# A minibinder against adenosylcobinamide kinase/adenosylcobinamide-phosphate guanylyltransferase

The binder covers a surface formed mainly by a loop near the target's N terminus and, beside it, the strands and connecting turn near its C terminus. This surface offers exposed backbone groups for hydrogen bonding and aromatic side chains for packing. The target is adenosylcobinamide kinase/adenosylcobinamide-phosphate guanylyltransferase, and the binder has 63 residues.

Target sequence: MILLIGGAFQGKTALALEKLNGSPTWILGEETAWQGEGQIVSHLERFIRREMEAGRDPKEEVKALLERSDPRVVIADEIGCGLVPIDPFERAWREETGRILCALAREAEAVVRVHCGFPQAIKGEWR

Starting binder: MTEVERKLIKLSNAFFLYGLMTLKEFAAELRKLAKEAKDPRLKRNILDAAEYYGAGNSGPSPN

Backbone model:
């Protein structure tokens, strides 16, 4: 599994589509329904948010999502840029997302941070 | 890796990881860096990011 991270609007999805065969199936983390096999799990930070809003444990829900989808690529925004949120929920979401991404990074074959479409390998190499 | 790509990584880390600048400052630095980019695709990507952050956006990526 390859983990793509970086700030919002950095071209992570476009890079994933270029690296895969151009017609991968995927699961948008914001979607409520899983659409079968997924090569890409996108917007994992939004999936985490949705699970927290529903009162579920986001760590366990991410584990279950990745087990059932077995994705080649996981894409997430590195949230936390800018002003610190006043709202306690917003702070908890940023903390949980960071912890989950850290755990995924330890297991990933490669971790790539994307900067305006340019990939920087943080761990491993995405071939 | 080109010099522009190295500068881009440093600038992005300064903003996203270290919080060393405002959205307006980041957008301005991106526009300045885009002038140095010779690769048309990289230049367009940098300018698009500058427009996004210059408008005050720091939220999740567009779908």
């Amino acid at each position: 599994m390859i983990l793509l991270i970086g700030g919002a609007f950095q071209g992570k999805t476009a890079l994933a589509l270029e690296k895969l065969n151009g017609s991968p199936t995927w699961i948008l983390g914001e979607e409520t329904a899983w659409q079968g096999e997924g090569q890409i799990v996108s917007h994992l930070e939004r999936f985490i948010r949705r699970e927290m809003e529903a009162g579920r444990d986001p760590k366990e829900e991410v584990k279950a999502l990745l087990e059932r989808s077995d994705p080649r690529v996981v894409i997430a925004d590195e949230i936390g840029c800018g002003l610190v949120p006043i709202d306690p929920f917003e702070r908890a979401w940023r903390e949980e997302t960071g912890r989950i991404l850290c755990a995924l990074a330890r297991e990933a074959e490669a971790v790539v941070r994307v900067h305006c479409g340019f990939p920087q390998a943080i761990k491993g190499e995405w071939r | 890796m080109t010099e522009v790509e190295r500068k881009l990584i440093k600038l992005s880390n300064a903003f996203f990881l270290y919080g060393l600048m405002t959205l307006k400052e980041f957008a301005a630095e991106l526009r300045k860096l885009a002038k140095e980019a010779k690769d048309p695709r990289l230049k367009r990507n940098i300018l698009d990011a500058a427009e996004y952050y210059g408008a005050g956006n720091s939220g999740p990526s567009p779908n």

The binder's first helix lies against target H115, C116 and F118 and reaches target G7 and Q10. Its third helix meets target A8, F9, E18 and C116. All structures and outcomes here come from comparing computed predictions, and none is measured. Each mutant is made from, and judged against, the best design so far, called the current lead.

## E5->F

The E5->F mutant ranks far lower than the starting design. In the first helix, binder E5 rests against target F118. Phenylalanine might seem a natural partner for that ring, yet the mutant has no reliably predicted binding position. The glutamate may supply something beyond packing, such as a favorable charge near the start of the helix.

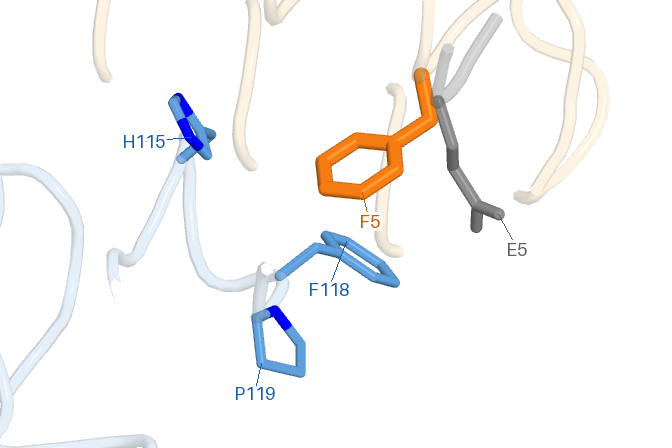
Binder E5->F with target H115, F118 and P119, showing the old side chain in gray, the new one in orange and the target residues in blue. Throughout, dashed lines are the polar contacts of just the one model drawn; the description keeps to bonds found in a majority of the models.

## E5->I/F16->Y

Combining E5->I/F16->Y gives a much poorer predicted binder. In the current lead, E5 meets target F118, while F16, further along the same helix, lies against target G7 and Q10. With a branched side chain at one site and an added hydroxyl at the other, the modelled complex becomes uncertain. Either replacement could be responsible.

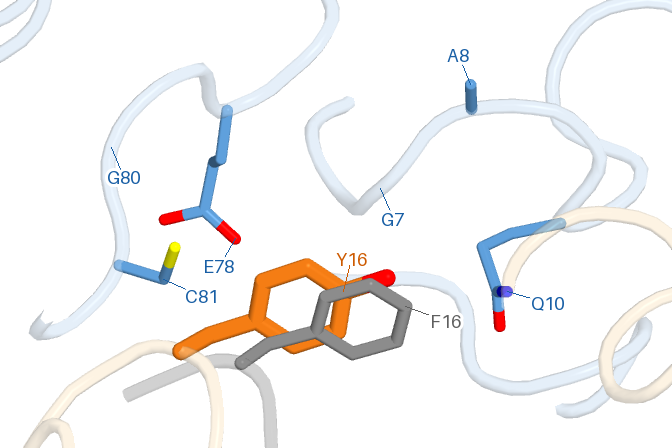
Binder F16->Y beside target G7, A8, Q10, E78, G80 and C81.

## F16->N/N63->D

With F16->N/N63->D, the design ranks lower. The smaller asparagine only grazes target G7 and C81, giving up the ring's packing against G7 and Q10. At the binder's C terminus, a faint contact with target H43 disappears. Binder Y53 gains a hydrogen bond to target Q10, evidently too little to compensate. Lost packing is a plausible cause, though the two effects are not separated.

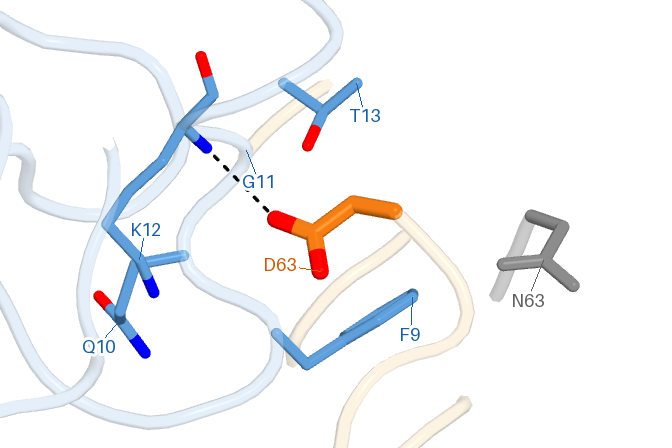
Binder N63->D with target F9, Q10, G11, K12 and T13, the old binder superposed on the new pose.

## I9->S/A49->D

The I9->S/A49->D mutant is a far poorer predicted binder. Binder I9 ordinarily nestles among target H115, F118 and Q120, and A49, in the third helix, sits at the edge of contact with target F9, Q10 and C116. No dependable arrangement emerges for the mutant. Serine removes nonpolar surface and aspartate brings charge into the interface, and either could be costly.

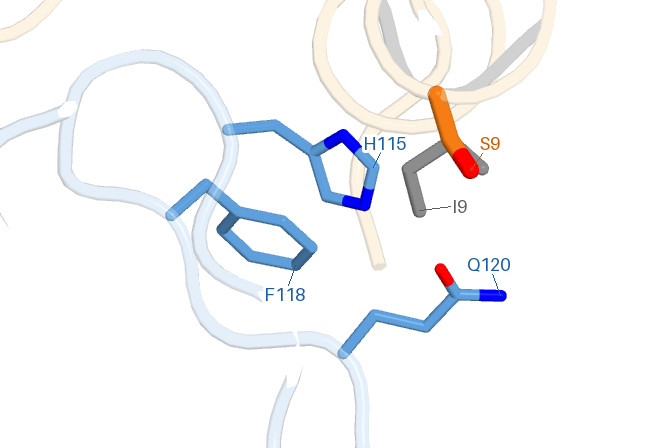
Binder I9->S near target H115, F118 and Q120, with the mutant placed on the earlier design's pose.

## N45->M/Y53->W

The pair N45->M/Y53->W ranks much lower. Both original residues are in the third helix and form hydrogen bonds to the target backbone, N45 at C116, against which it also packs, and Y53 at A8. Methionine lacks the amide and tryptophan the hydroxyl, which may explain why the binder can no longer be placed with confidence. Their separate contributions are unknown.

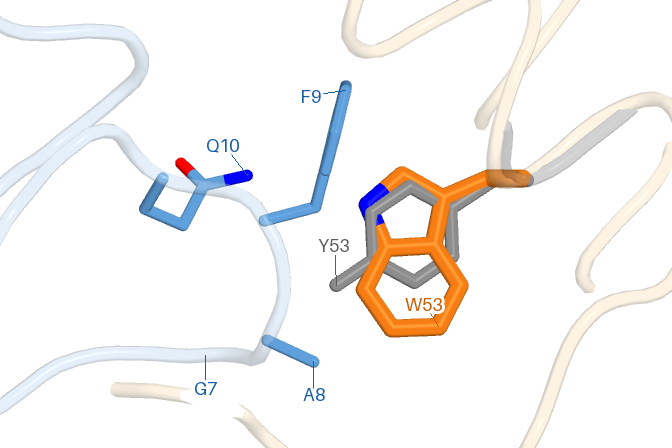
Binder Y53->W near target G7, A8, F9 and Q10, with the mutant overlaid on the earlier design's pose.

## L8->F

On its own, L8->F makes a much poorer predicted binder. Binder L8 fits against target H115 and C116, whereas the mutant finds no convincing position. Since phenylalanine is also hydrophobic, the likely difficulty is size or shape: a broad, rigid ring may not fit where leucine does.

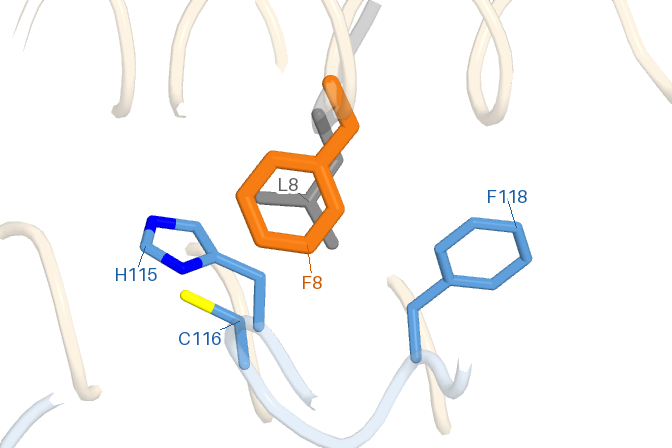
Binder L8->F beside target H115, C116 and F118.

## D48->E

The D48->E mutant ranks about level with the starting design, which remains the current lead. Aspartate and glutamate alike only brush target F9 from the third helix. Keeping the charge while lengthening the side chain appears to matter little at this peripheral site.

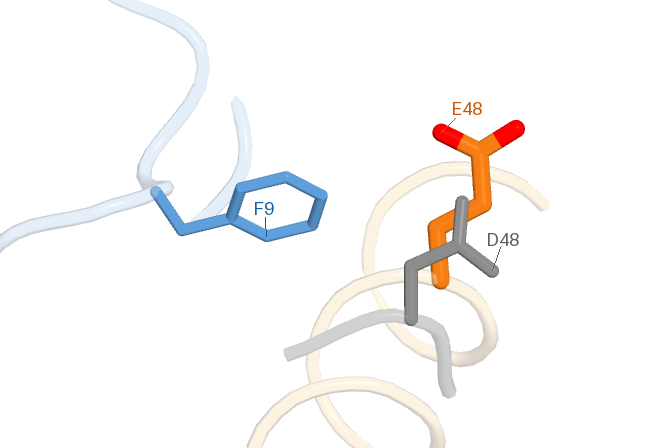
Binder D48->E next to target F9.

## P60->S

The replacement P60->S yields a better predicted binder and is carried forward. In the binder's C-terminal loop, proline makes only marginal contact with target A8, E45, R46 and D77, and serine makes similarly light contact with target W93. These contacts do not explain the gain, although removing the proline ring may let the tail settle more favorably.

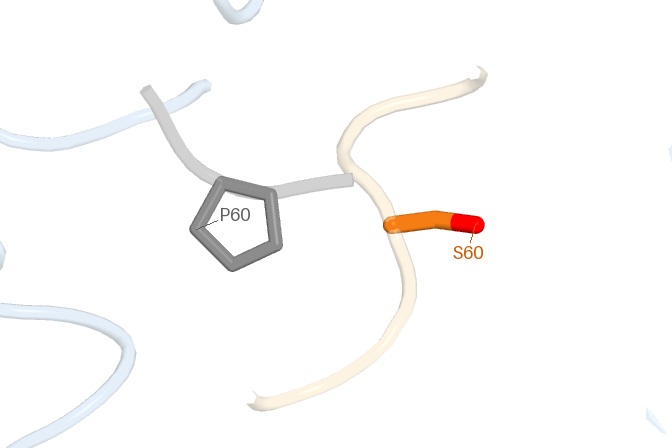
Binder P60->S, with the old binder superposed on the new pose and no target residue near enough to draw.

## E5->M

Against the new current lead, E5->M ranks far lower. The contact of binder E5 with target F118 gives way to an uncertain complex. Flexible methionine thus fares like rigid phenylalanine, suggesting that glutamate's charge or polarity matters, even though it shows no salt bridge to the target.

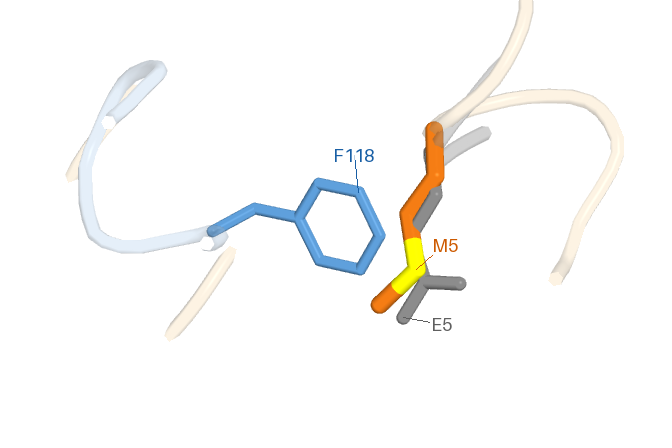
Binder E5->M next to target F118.

## N63->S

The N63->S replacement leaves the ranking essentially unchanged and is not kept. Neither side chain holds a lasting contact with the target, as might be expected for the last residue of a loose tail.

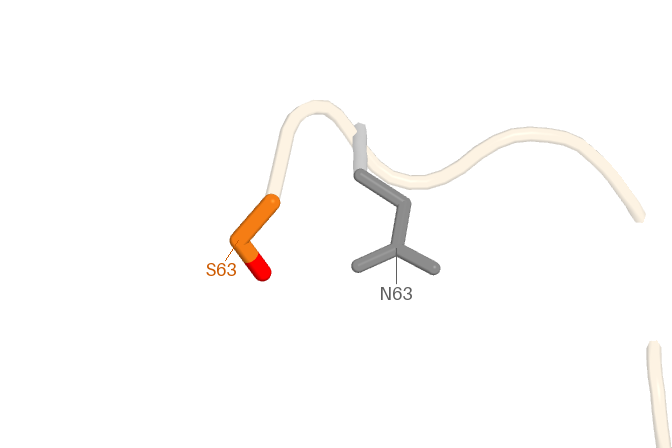
Binder N63->S, with no target residue close enough to be shown.

## L17->D/A49->I

A far poorer predicted binder results from L17->D/A49->I. In the current lead, L17 of the first helix leans on target R113, and A49 lightly touches target F9, Q10 and C116. Aspartate could in principle pair with the arginine, but no trustworthy complex is predicted. Loss of leucine's packing, crowding by the branched isoleucine, or both may be responsible.

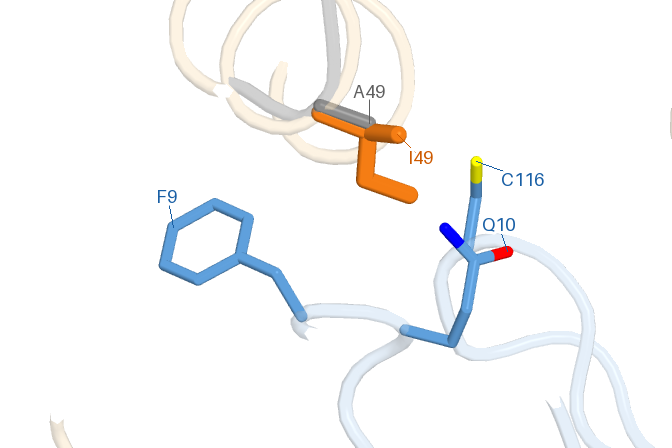
Binder A49->I near target F9, Q10 and C116, with the mutant set on the earlier design's pose.

## I9->T

The single replacement I9->T ranks much lower. Threonine keeps isoleucine's branching but is shorter and more polar, and the binder loses its well-defined placement. Together with the earlier serine-containing mutant, this suggests that target H115, F118 and Q120 need a substantial nonpolar side chain against them.

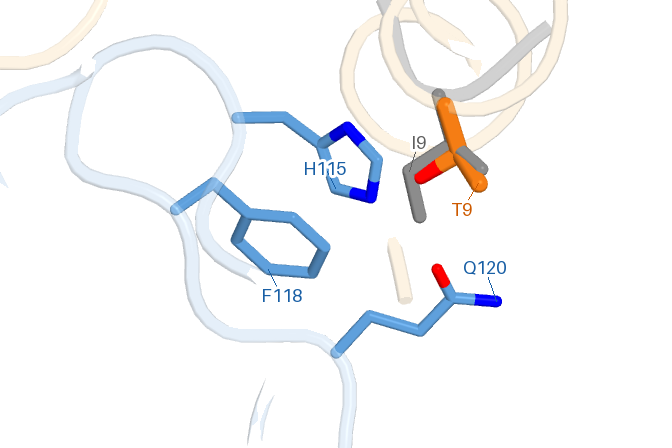
Binder I9->T among target H115, F118 and Q120.

## Y53->E

The Y53->E mutant is a poorer predicted binder. Tyrosine's hydrogen bond to the backbone of target A8 is lost, and glutamate merely skims A8 and Q10. Elsewhere, binder N45 and I46 lose their hold on target C116, although binder A49 now packs there and S12 gains a hydrogen bond to target H115. The tyrosine therefore seems to help seat the whole third helix.

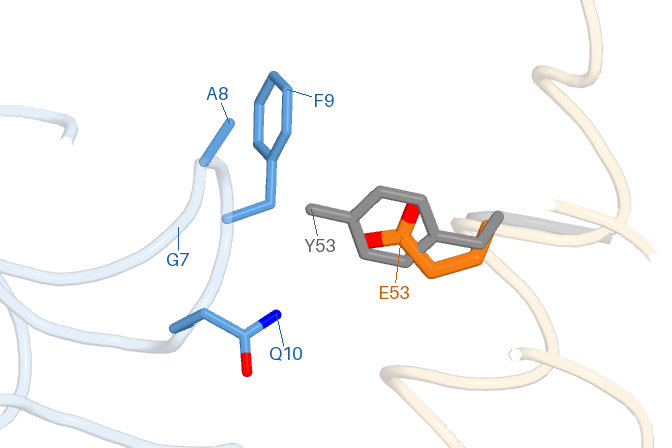
Binder Y53->E beside target G7, A8, F9 and Q10.

## A49->N

With A49->N, the design ranks higher and becomes the current lead. Where alanine scarcely reaches the target, asparagine forms hydrogen bonds to target Q10 and the backbone of F9, and rests against C116. Binder S12 also gains a hydrogen bond to target H115. A neutral amide, able both to donate and to accept, appears well matched to this polar site. Aspartate and isoleucine lack that ability, but each appears only alongside another replacement, so their own effects remain unknown.

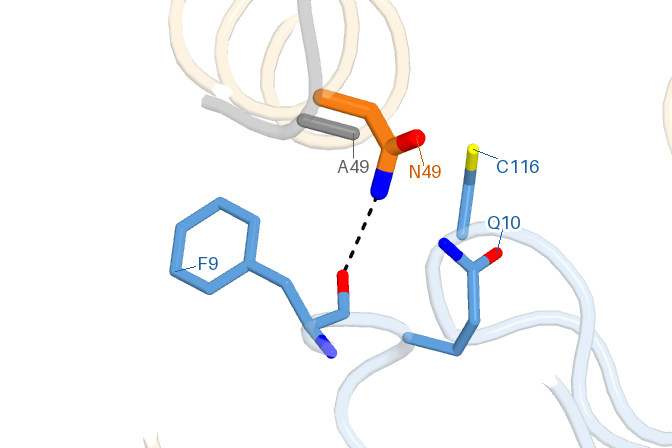
Binder A49->N with target F9, Q10 and C116.

## N13->T/R41->K

The N13->T/R41->K mutant ranks lower. Lysine preserves the salt bridge from the third helix to target E18. In the first helix, threonine keeps asparagine's slight contact with target H115 but not with R113, and binder L17 also stops packing against R113. That loss may account for the decline, but it cannot be assigned to either replacement.

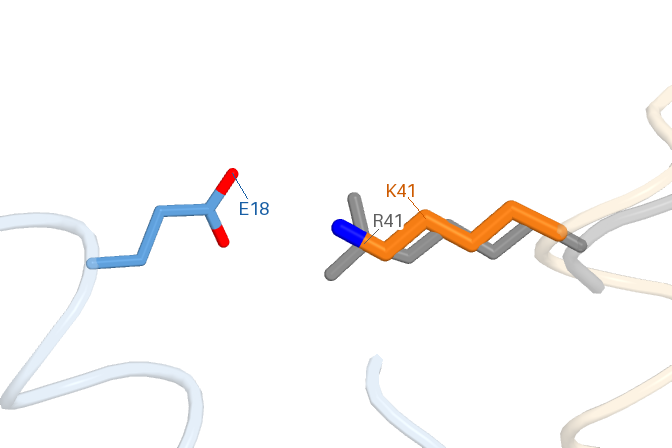
Binder R41->K next to target E18.

## F16->E

Introducing F16->E produces a much poorer predicted binder. The ring that covers target G7 and Q10 is gone, and the binding position becomes unreliable. Glycine leaves its backbone open to a flat side chain, and a carboxylate is probably a poor substitute because it is costly to remove from water.

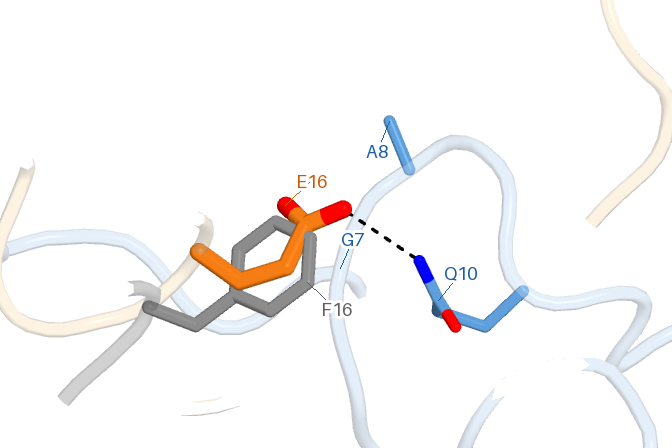
Binder F16->E near target G7, A8 and Q10.

## F16->H/S61->R

The F16->H/S61->R mutant is a better predicted binder, and both replacements are kept. Histidine still lies against target G7, though no longer against Q10. In the tail, S61 by now only brushes target F9 and R46, and arginine instead grazes target R94. A flat ring at binder position 16 may preserve the useful packing, but the contacts neither explain the gain nor show which replacement supplies it.

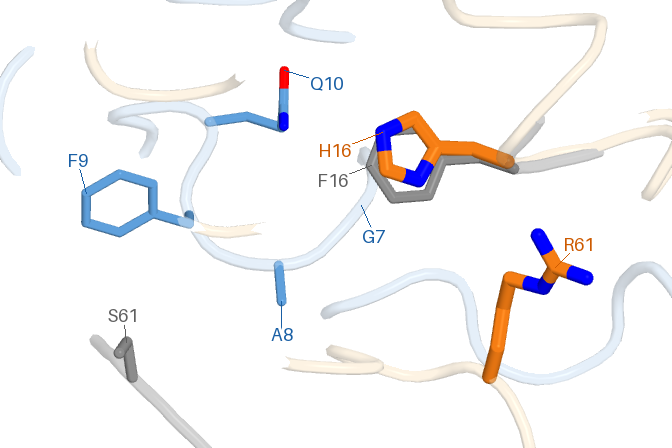
Binder F16->H/S61->R with target G7, A8, F9 and Q10.

## L8->W/Y18->D

The combination L8->W/Y18->D ranks far lower. In the current lead, L8 sits against target H115 and C116, and Y18 just reaches target G82; the mutant has no credible docked position. Crowding by tryptophan would agree with the L8->F result, although the new charge at binder position 18 may contribute.

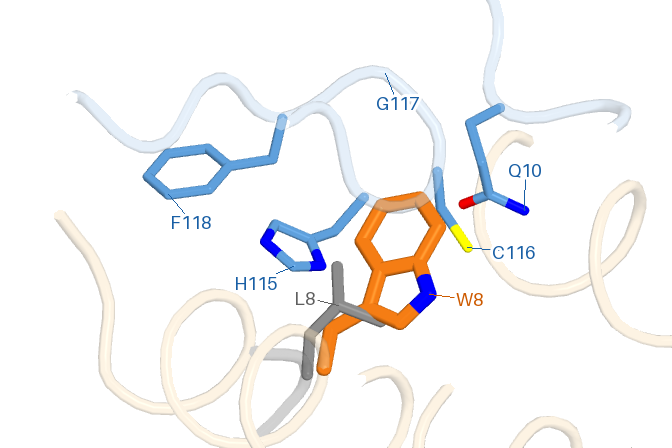
Binder L8->W near target Q10, H115, C116, G117 and F118, with the mutant overlaid on the earlier design's pose.

## The resulting design and the target's preferences

The best design carries F16->H/A49->N/P60->S/S61->R. It ranks far higher than the start, and its interface is confidently predicted.

Final binder: MTEVERKLIKLSNAFHLYGLMTLKEFAAELRKLAKEAKDPRLKRNILDNAEYYGAGNSGSRPN

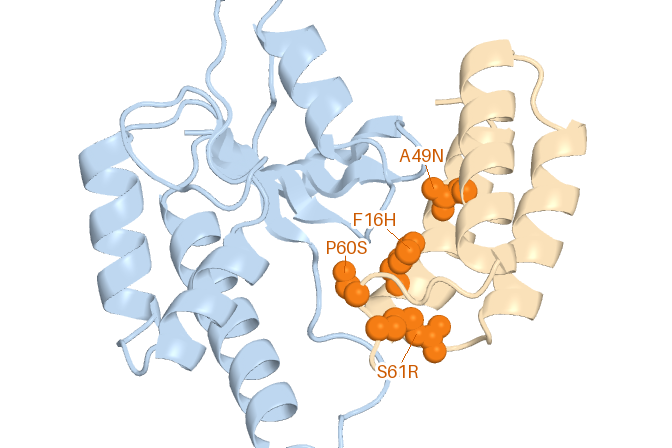
The whole final complex, with the target in pale blue, the binder in pale orange and side chains that differ from the start as orange spheres.

In the binder's first helix, the predictions favor aliphatic side chains, L8 against target H115 and C116 and I9 against H115, F118 and Q120. They also favor keeping binder E5 beside target F118 and a flat ring, histidine or phenylalanine, at position 16 over target G7. Binder S12 adds a hydrogen bond to target H115, and binder L17 rests on target C81 and R113.

In the third helix, they favor neutral hydrogen-bonding side chains: N45, N49 and Y53 reach the target backbone at C116, F9 and A8, respectively. Binder I46 and Y52 pack alongside, and R41 pairs with target E18. In the tail, serine is preferred to proline at position 60. In the final complex it bonds to target D77 and lies against I79, while binder P62 meets target L83 and P85.

The predictions disfavor hydrophobic replacements at binder position 5, aromatic bulk at 8, small polar side chains at 9, and glutamate in place of the rings at 16 and 53.